# Side-chain changes in a nanobody against a bacterial DUF3820 protein

The target is a bacterial protein of the DUF3820 family, possibly one domain of it, and the binder is a nanobody (VHH).

Target sequence: MLPDKQFLIDLAHTKMPYGKYKDRYLIDLPEYYVVWYHSKGFPKGKLGIMLEQVYELKLNGLEELIRNIKKQYPKKSIKKSFEN

Starting nanobody: EVQLVESGGGVVQPGGSLRLSCAASGFTVKYTPMYWYRQAAGIERELIASIVFLSLTSYVDSVKGRFTISRDNSENTMYLQMNSLRAEDTGLYYCTAFVYVPDSGGNLVFRDYWGQGTLVTVSS

Predicted complex (target, then binder):
């Protein structure tokens, strides 16, 4: 699986699915927690790729790029006008 | 202002090599997510390689071990080194970038930019 533009948008909206910081946005995970994953190995699959990117971004002080992506691309802008 | 200009395409025999260049202007490649796509006749564009933020590179399985994406920050240029070329690699190769640029209010936003493509033909 290749990180494309949509992958970066998805990363900005992804929450940790388990563990100590379940439901926290990945970009908002504490640095020490992401560093711990780096030392132990990132999870397999899409989550692991996203955490590896979060690791690099946090260590280089670039989190604002992802926070700005989240602002610019709201996850849910689709809704039915008259059903709710 | 933002431009991506591909070069380095051409005709090559199977097993040969080419190096594609993507010269960028109007932004710095160093932190910019950048990508190579290719398009064969009658097929949708396929993402084949990415280099995101500082150093994370990824490849589609069909090019792993044969293609290498890289950047030269001093030349403000991204490259795709293509080795062991095959007939199925024939196509139009595009570089793209997800560029962090100021909007009219001076706020930084991401915008998607594409080059015009460079043709690679791997013949007989």
């Amino acid at each position: 699986m290749l990180p494309d533009k949509q992958f970066l948008i998805d990363l900005a909206h992804t929450k940790m699915p388990y563990g100590k910081y379940k439901d926290r946005y990945l970009i908002d995970l504490p640095e020490y927690y992401v560093v711990w994953y780096h030392s132990k190995g990132f999870p397999k699959g899409k989550l692991g790729i996203m955490l590896e990117q979060v690791y690099e971004l946090k260590l280089n002080g670039l989190e604002e790029l992802i926070r700005n992506i989240k602002k610019q691309y709201p996850k849910k802008s689709i809704k039915k006008s008259f059903e709710n | 202002e933002v431009q991506l200009v591909e070069s380095g395409g051409g005709v090559v025999q199977p097993g040969g090599s080419l190096r594609l260049s993507c010269a960028a202007s109007g932004f710095t490649v160093k932190y910019t997510p950048m990508y190579w796509y290719r398009q064969a006749a009658g097929i949708e564009r396929e993402l084949i390689a990415s280099i995101v933020f500082l150093s994370l590179t990824s490849y589609v399985d069909s090019v792993k071990g044969r293609f290498t994406i890289s950047r030269d920050n001093s030349e403000n240029t991204m490259y795709l080194q293509m080795n062991s070329l095959r007939a199925e690699d024939t196509g139009l190769y595009y570089c793209t970038a997800f560029v962090y640029v100021p909007d009219s209010g001076g706020n930084l936003v991401f915008r998607d930019y594409w080059g015009q493509g460079t043709l690679v033909t791997v013949s007989s």

The site is mostly helical. It joins the target's N-terminal stretch, Leu2 to Leu8, with a surface running from Ile49 to Tyr73. Nonpolar target residues such as Leu8, Leu57, Leu65 and Ile69 lie among polar ones such as Asp4, Lys5, Gln53 and Glu56. Numbering is sequential along each chain and follows no antibody scheme.

Every structure and binding outcome described here is computed rather than measured. Each trial alters the working design, the best variant up to that point, and is compared with it.

Trial 1. F98E replaces a CDR3 phenylalanine that rests against target Lys5, Leu8, Ile69 and Tyr73. The variant is a far poorer predicted binder. It cannot be placed reliably on the target, probably because a charged carboxylate is a poor substitute for a ring among largely nonpolar neighbours.

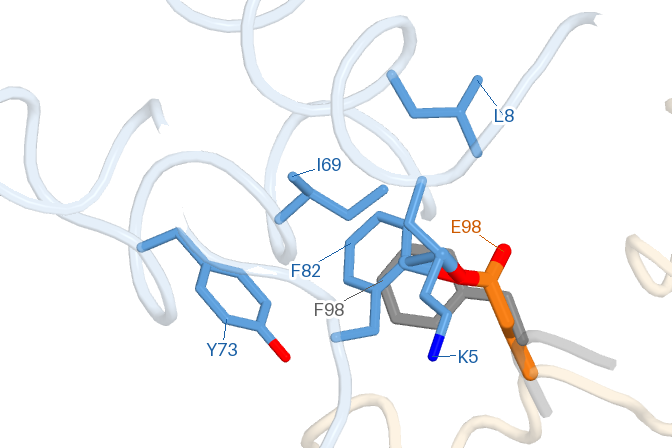
F98E, with the old side chain in gray, the new one in orange, and target residues including Lys5, Leu8, Ile69 and Tyr73 in blue. Throughout, dashed lines are the polar contacts of just the one model drawn; the text goes by what most predictions agree on, which may be fewer bonds.

Trial 2. Y100W enlarges a CDR3 residue that touches target Leu65 and Asn68 and hydrogen-bonds to the latter. Predicted binding is essentially unchanged, and Tyr100 stays. The tryptophan contacts target Leu65 and Ile69, so new nonpolar contact may roughly offset the lost hydrogen bond.

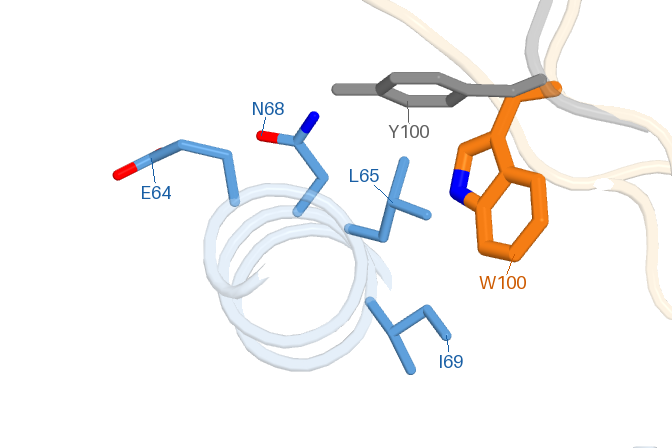
Y100W beside target Glu64, Leu65, Asn68 and Ile69.

Trial 3. P33Y alters the CDR1 proline that lies against target Leu8. This change is predicted to diminish binding. No dependable model of the complex emerges, though the tyrosine may be too large for the space, or the loop may need proline's rigidity.

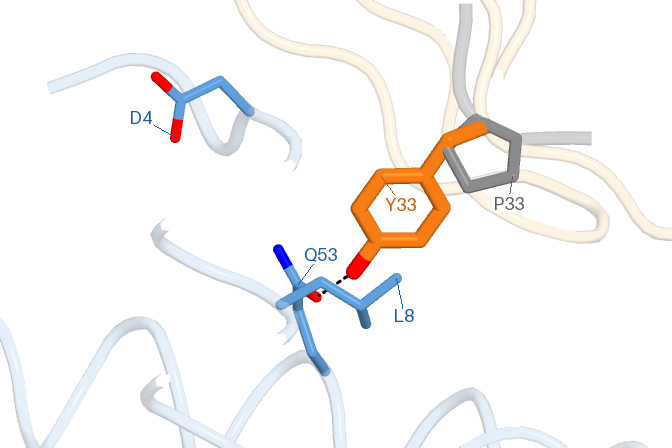
P33Y near target Asp4, Leu8 and Gln53.

Trial 4. Y59V shrinks a CDR2 residue that only grazes target Leu2. The variant outperforms the starting nanobody in silico and becomes the working design. Val59 is just as peripheral, but binder Ser50 gains a hydrogen bond to the backbone of target Pro3, and binder Val52 now touches that proline. The benefit therefore seems indirect, perhaps arising from how CDR2 settles against the target.

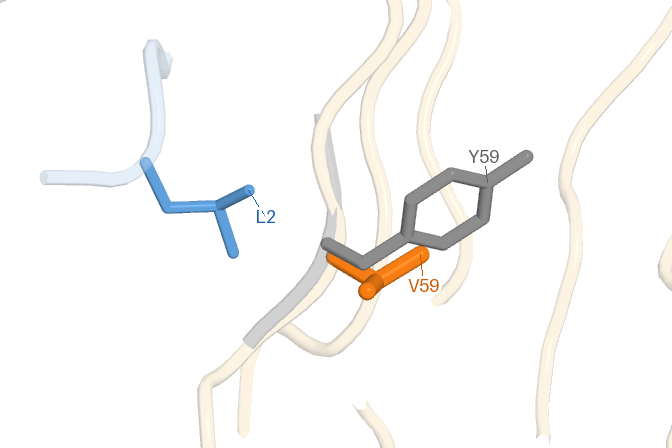
Y59V next to target Leu2.

Trial 5. Y35R puts a positive charge in CDR1, where the tyrosine leans on target Asp4. Predicted binding is much weaker. Although arginine could in principle pair with aspartate, the variant has no well-defined placement on the target. The flat ring may provide a fit that a flexible, charged chain cannot.

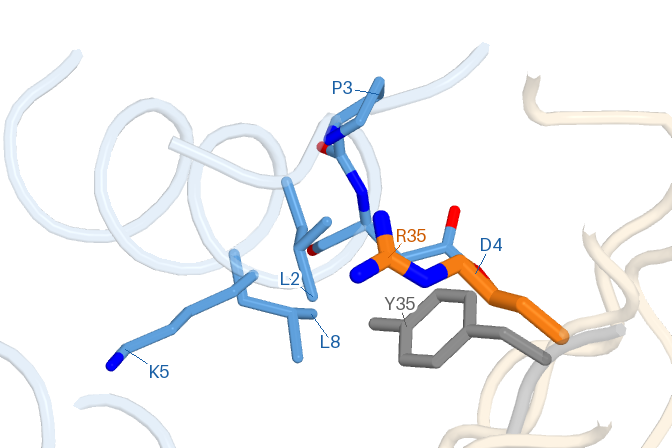
Y35R with target Leu2, Pro3, Asp4, Lys5 and Leu8.

Trial 6. V109Y/F110Q changes adjacent CDR3 residues. Val109 touches target Gln72, while Phe110 covers target Leu65 and Ile69 and hydrogen-bonds to Gln72 through its own backbone. The pair greatly underperforms in silico. The new residues keep these contacts except the one with Leu65, and binder Leu54 parts from target Glu56. Polar glutamine may suit the nonpolar patch poorly, but the bulk of Tyr109 could also be responsible.

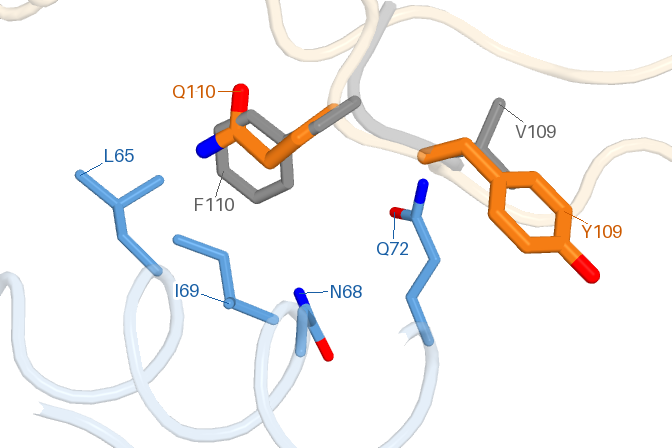
V109Y/F110Q beside target Leu65, Asn68, Ile69 and Gln72.

Trial 7. V52L lengthens a CDR2 side chain in contact with target Pro3 and Gln53. The result is a far better predicted binder and is carried forward. Leu52 keeps both contacts and reaches target Phe7. Its neighbour Phe53 gains a backbone hydrogen bond to target Gln53 and a contact with Ile69, while binder Tyr35 bonds to the backbone of target Lys5. Leucine probably fills the space more fully and helps seat the loop.

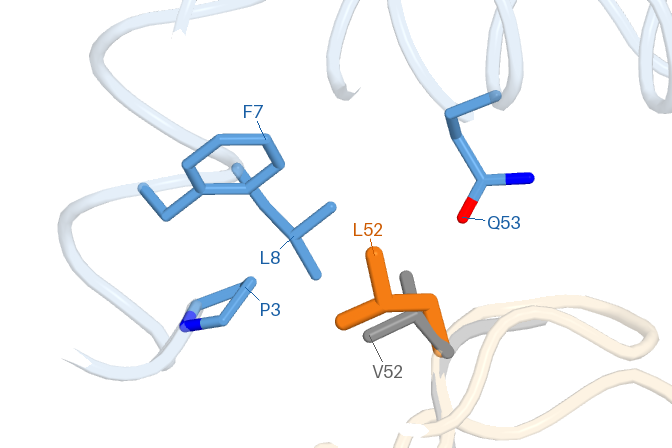
V52L among target Pro3, Phe7, Leu8 and Gln53.

Trial 8. S50Q replaces the CDR2 serine that hydrogen-bonds to the backbone of target Pro3. Predicted binding is weaker. Gln50 loses that bond and merely brushes target Asp4, while binder Leu47 and Leu52 lose contact with target Leu2 and Pro3, respectively. The longer side chain seems to disturb a close fit against the target's N-terminus.

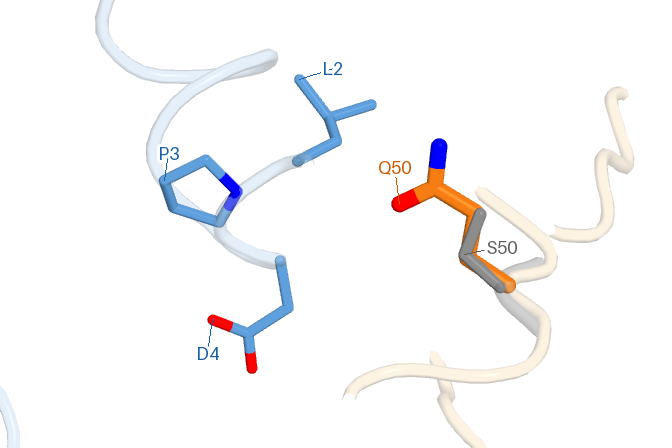
S50Q beside target Leu2, Pro3 and Asp4.

Trial 9. L54Y introduces a ring at a CDR2 position touching target Glu56, Leu57, Asn60 and Leu62. The variant underperforms the working design in silico. Tyr54 meets only Glu56 and Asn60, and binder Phe53 loses its backbone bond to target Gln53. A bulky ring may be hard to accommodate here without shifting the loop.

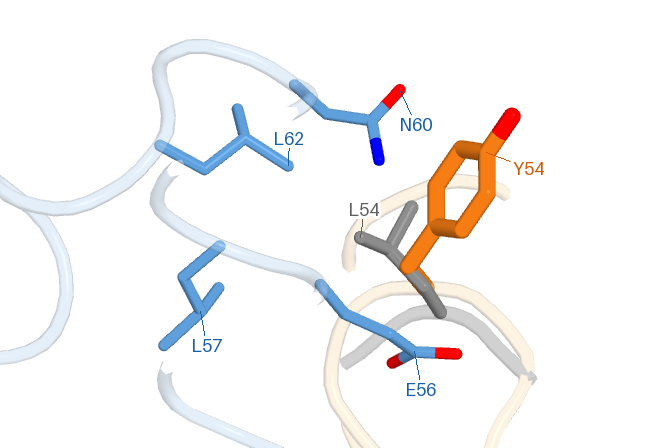
L54Y with target Glu56, Leu57, Asn60 and Leu62.

Trial 10. F110Y adds a hydroxyl to the CDR3 ring that now contacts target Leu65, Asn68 and Ile69. The two designs perform about equally in silico, so Phe110 remains. Tyr110 hydrogen-bonds to the backbone of target Leu65 and retains Asn68, Ile69 and the bond to Gln72. Losses nearby may cancel any gain, since binder Tyr100 leaves target Leu65 and binder Val109 leaves target Gln72.

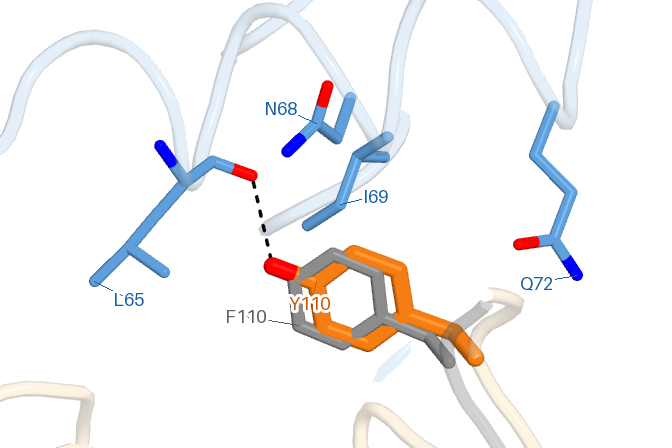
F110Y near target Leu65, Asn68, Ile69 and Gln72.

Trial 11. L52I substitutes an isomer for the CDR2 leucine lying against target Pro3, Phe7 and Gln53. The change is predicted to diminish binding sharply. Ile52 touches target Pro3 and Leu8, and binder Phe53 loses its hold on target Gln53 and Ile69. Isoleucine, like valine, branches next to the backbone, which suggests that leucine's advantage lies in its shape as well as its size.

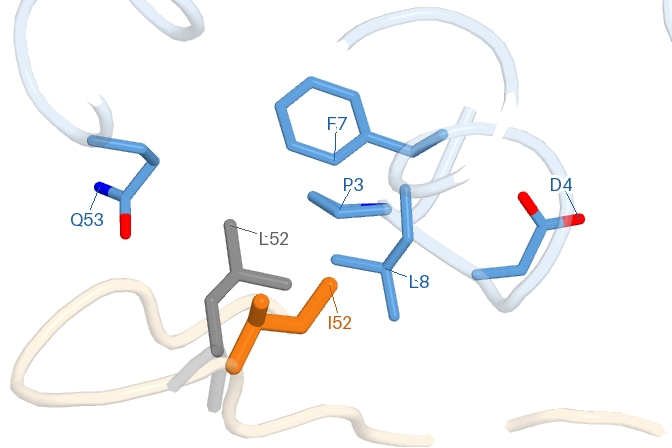
L52I among target Pro3, Phe7, Leu8 and Gln53.

Trial 12. F53T/L54R makes two CDR2 residues polar. Phe53 spans target Leu8, Gln53, Leu57, Leu65, Ile66 and Ile69, and Leu54 meets target Glu56, Leu57, Asn60 and Leu62. A much poorer predicted binder results. Neither new residue keeps a stable contact, despite the arginine's potential partner in target Glu56. Loss of hydrophobic burial is the likely cause, though this trial cannot apportion it between the changes.

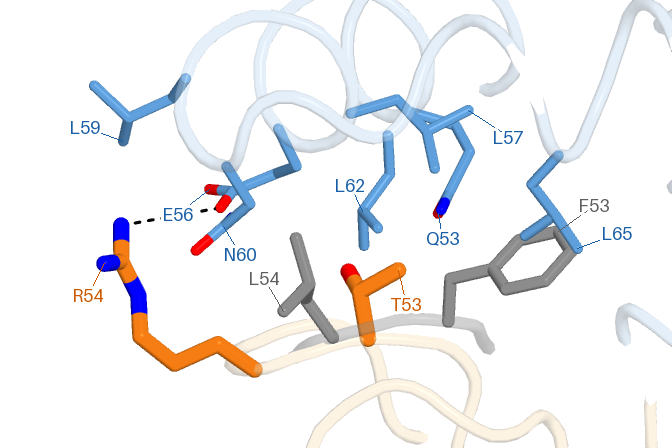
F53T/L54R with target Gln53, Glu56, Leu57, Asn60, Leu62 and Leu65.

Trial 13. F53V changes only the first of those residues, exchanging the ring that lies among the target's leucines and isoleucines for a small nonpolar group. Predicted binding is far weaker. Val53 keeps the backbone bond to target Gln53 but otherwise reaches only Leu57, and binder Leu54 loses target Leu57 and Leu62. Nonpolar character alone appears insufficient without the reach to span this patch.

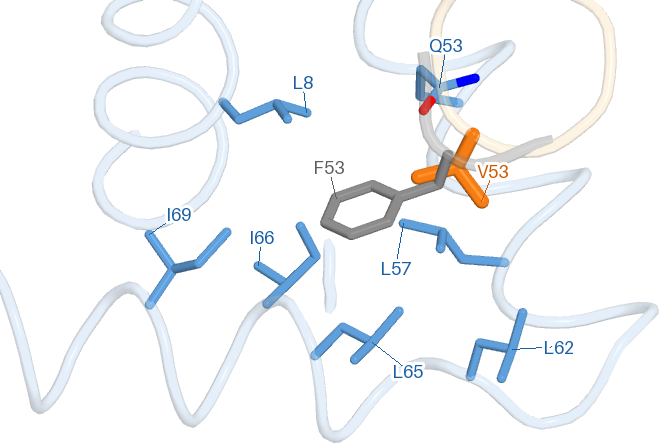
F53V amid target Leu8, Gln53, Leu57, Leu65, Ile66 and Ile69.

Trial 14. L52F/V59A enlarges the CDR2 residue touching target Pro3, Phe7 and Gln53, and trims the one that skims target Leu2. In silico, the variant underperforms by a wide margin. Phe52 retains only Phe7, Ala59 has no lasting contact, and binder Ser50 loses its bond to target Pro3. The ring may be too large, but its effect cannot be separated here from that of the alanine.

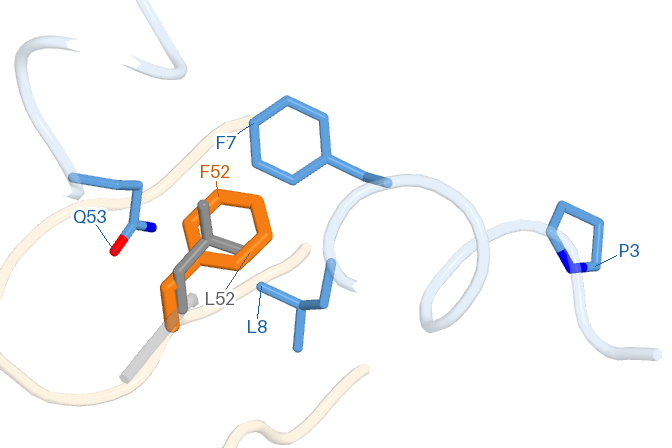
L52F beside target Pro3, Phe7, Leu8 and Gln53.

Trial 15. L54V/S58V places two valines in CDR2, where Leu54 contacts target Glu56, Leu57, Asn60 and Leu62, and Ser58 lightly brushes target Leu2 and Pro3. Together they are predicted to boost binding, and both enter the working design. Val58 rests fully against Leu2 and Pro3, and binder Ser50 adds contact with target Pro3. Val54 keeps only Glu56 and Asn60, as tyrosine did. Better nonpolar cover of the target's N-terminus is a plausible reason, but neither change is tested alone.

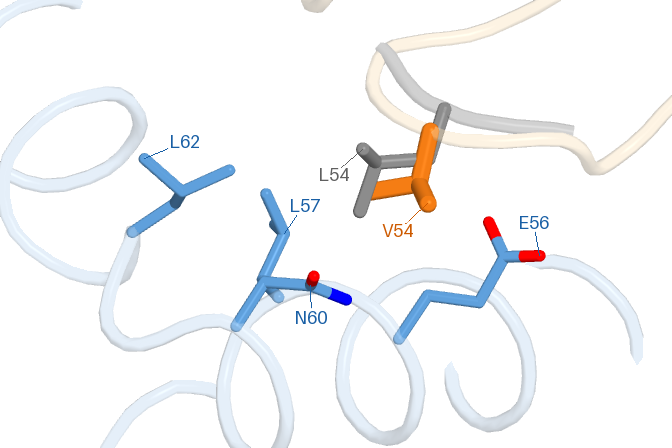
L54V near target Glu56, Leu57, Asn60 and Leu62.

Trial 16. L52F is now made by itself, in a working design whose Leu52 touches target Pro3 and Gln53. The variant is a far poorer predicted binder. Phe52 contacts target Pro3, Phe7 and Leu8, but binder Ser50 no longer nestles against target Pro3, nor binder Phe53 against target Gln53. The ring seems to make its contacts at its neighbours' expense.

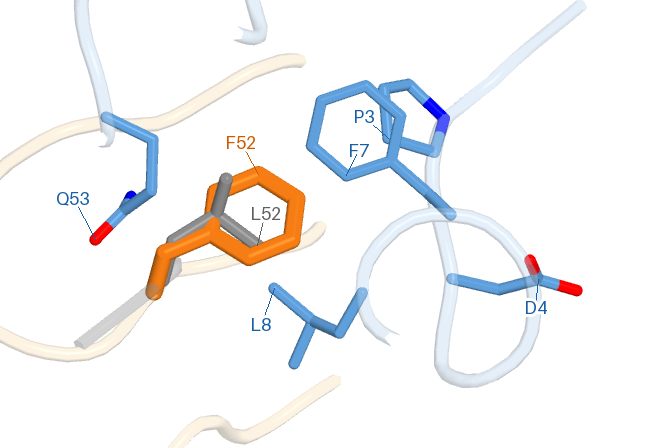
L52F with target Pro3, Asp4, Phe7, Leu8 and Gln53.

Trial 17. F110I replaces the CDR3 ring over target Leu65 and Ile69 with an aliphatic side chain. Predicted binding stays about the same, and the change is not kept. Ile110 gives up Leu65 but retains Ile69 and the backbone bond to target Gln72, while binder Thr96 gains a hydrogen bond to target Lys5. A sizeable nonpolar group may be enough here, aromatic or not.

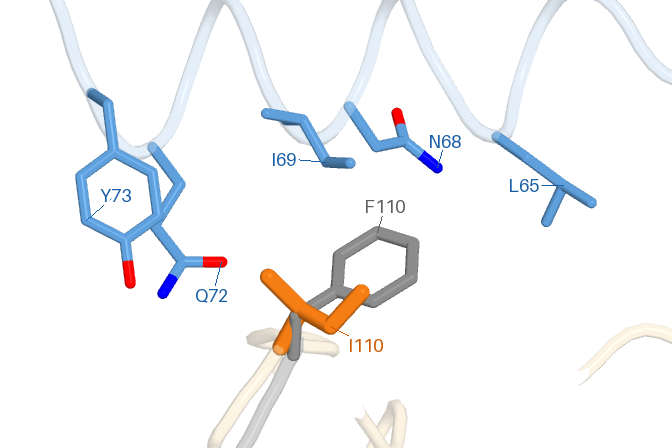
F110I beside target Leu65, Asn68, Ile69, Gln72 and Tyr73.

The best design of the series is that of trial 15, which carries V52L/L54V/S58V/Y59V. It is a far better predicted binder than the starting nanobody, and its interface is modelled with confidence.

Final nanobody: EVQLVESGGGVVQPGGSLRLSCAASGFTVKYTPMYWYRQAAGIERELIASILFVSLTVVVDSVKGRFTISRDNSENTMYLQMNSLRAEDTGLYYCTAFVYVPDSGGNLVFRDYWGQGTLVTVSS

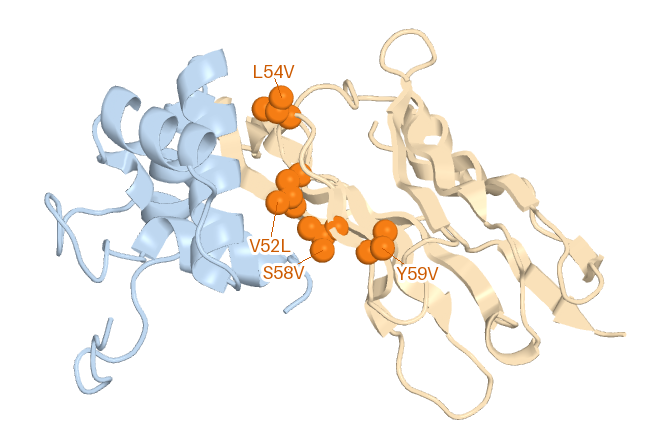
The whole final complex, with the target in pale blue, the binder in pale orange, and the side chains that differ from the start as orange spheres.

Against this target, the predictions favor a closely fitted, largely nonpolar CDR2. Binder position 52 does best with leucine, well ahead of valine, isoleucine and phenylalanine. Position 53 calls for a large hydrophobic group such as phenylalanine to span target Leu8, Leu57, Leu65 and Ile69. A small serine at binder position 50 suits the backbone of target Pro3. Valine is favored at binder position 59 and, as a pair, at 54 and 58. Binder Ser55 and Leu56 hydrogen-bond to target Glu56, but neither is varied.

Outside CDR2, the predictions favor keeping binder Pro33, Tyr35 and Phe98. There is more freedom at position 100, which accepts tyrosine or tryptophan, and at 110, which accepts phenylalanine, tyrosine or isoleucine. The changes to avoid, as modelled, are charged replacements for the rings at 35 and 98, added bulk at 33, 50 or 54, a ring at 52, a small residue at 53, and the combination V109Y/F110Q.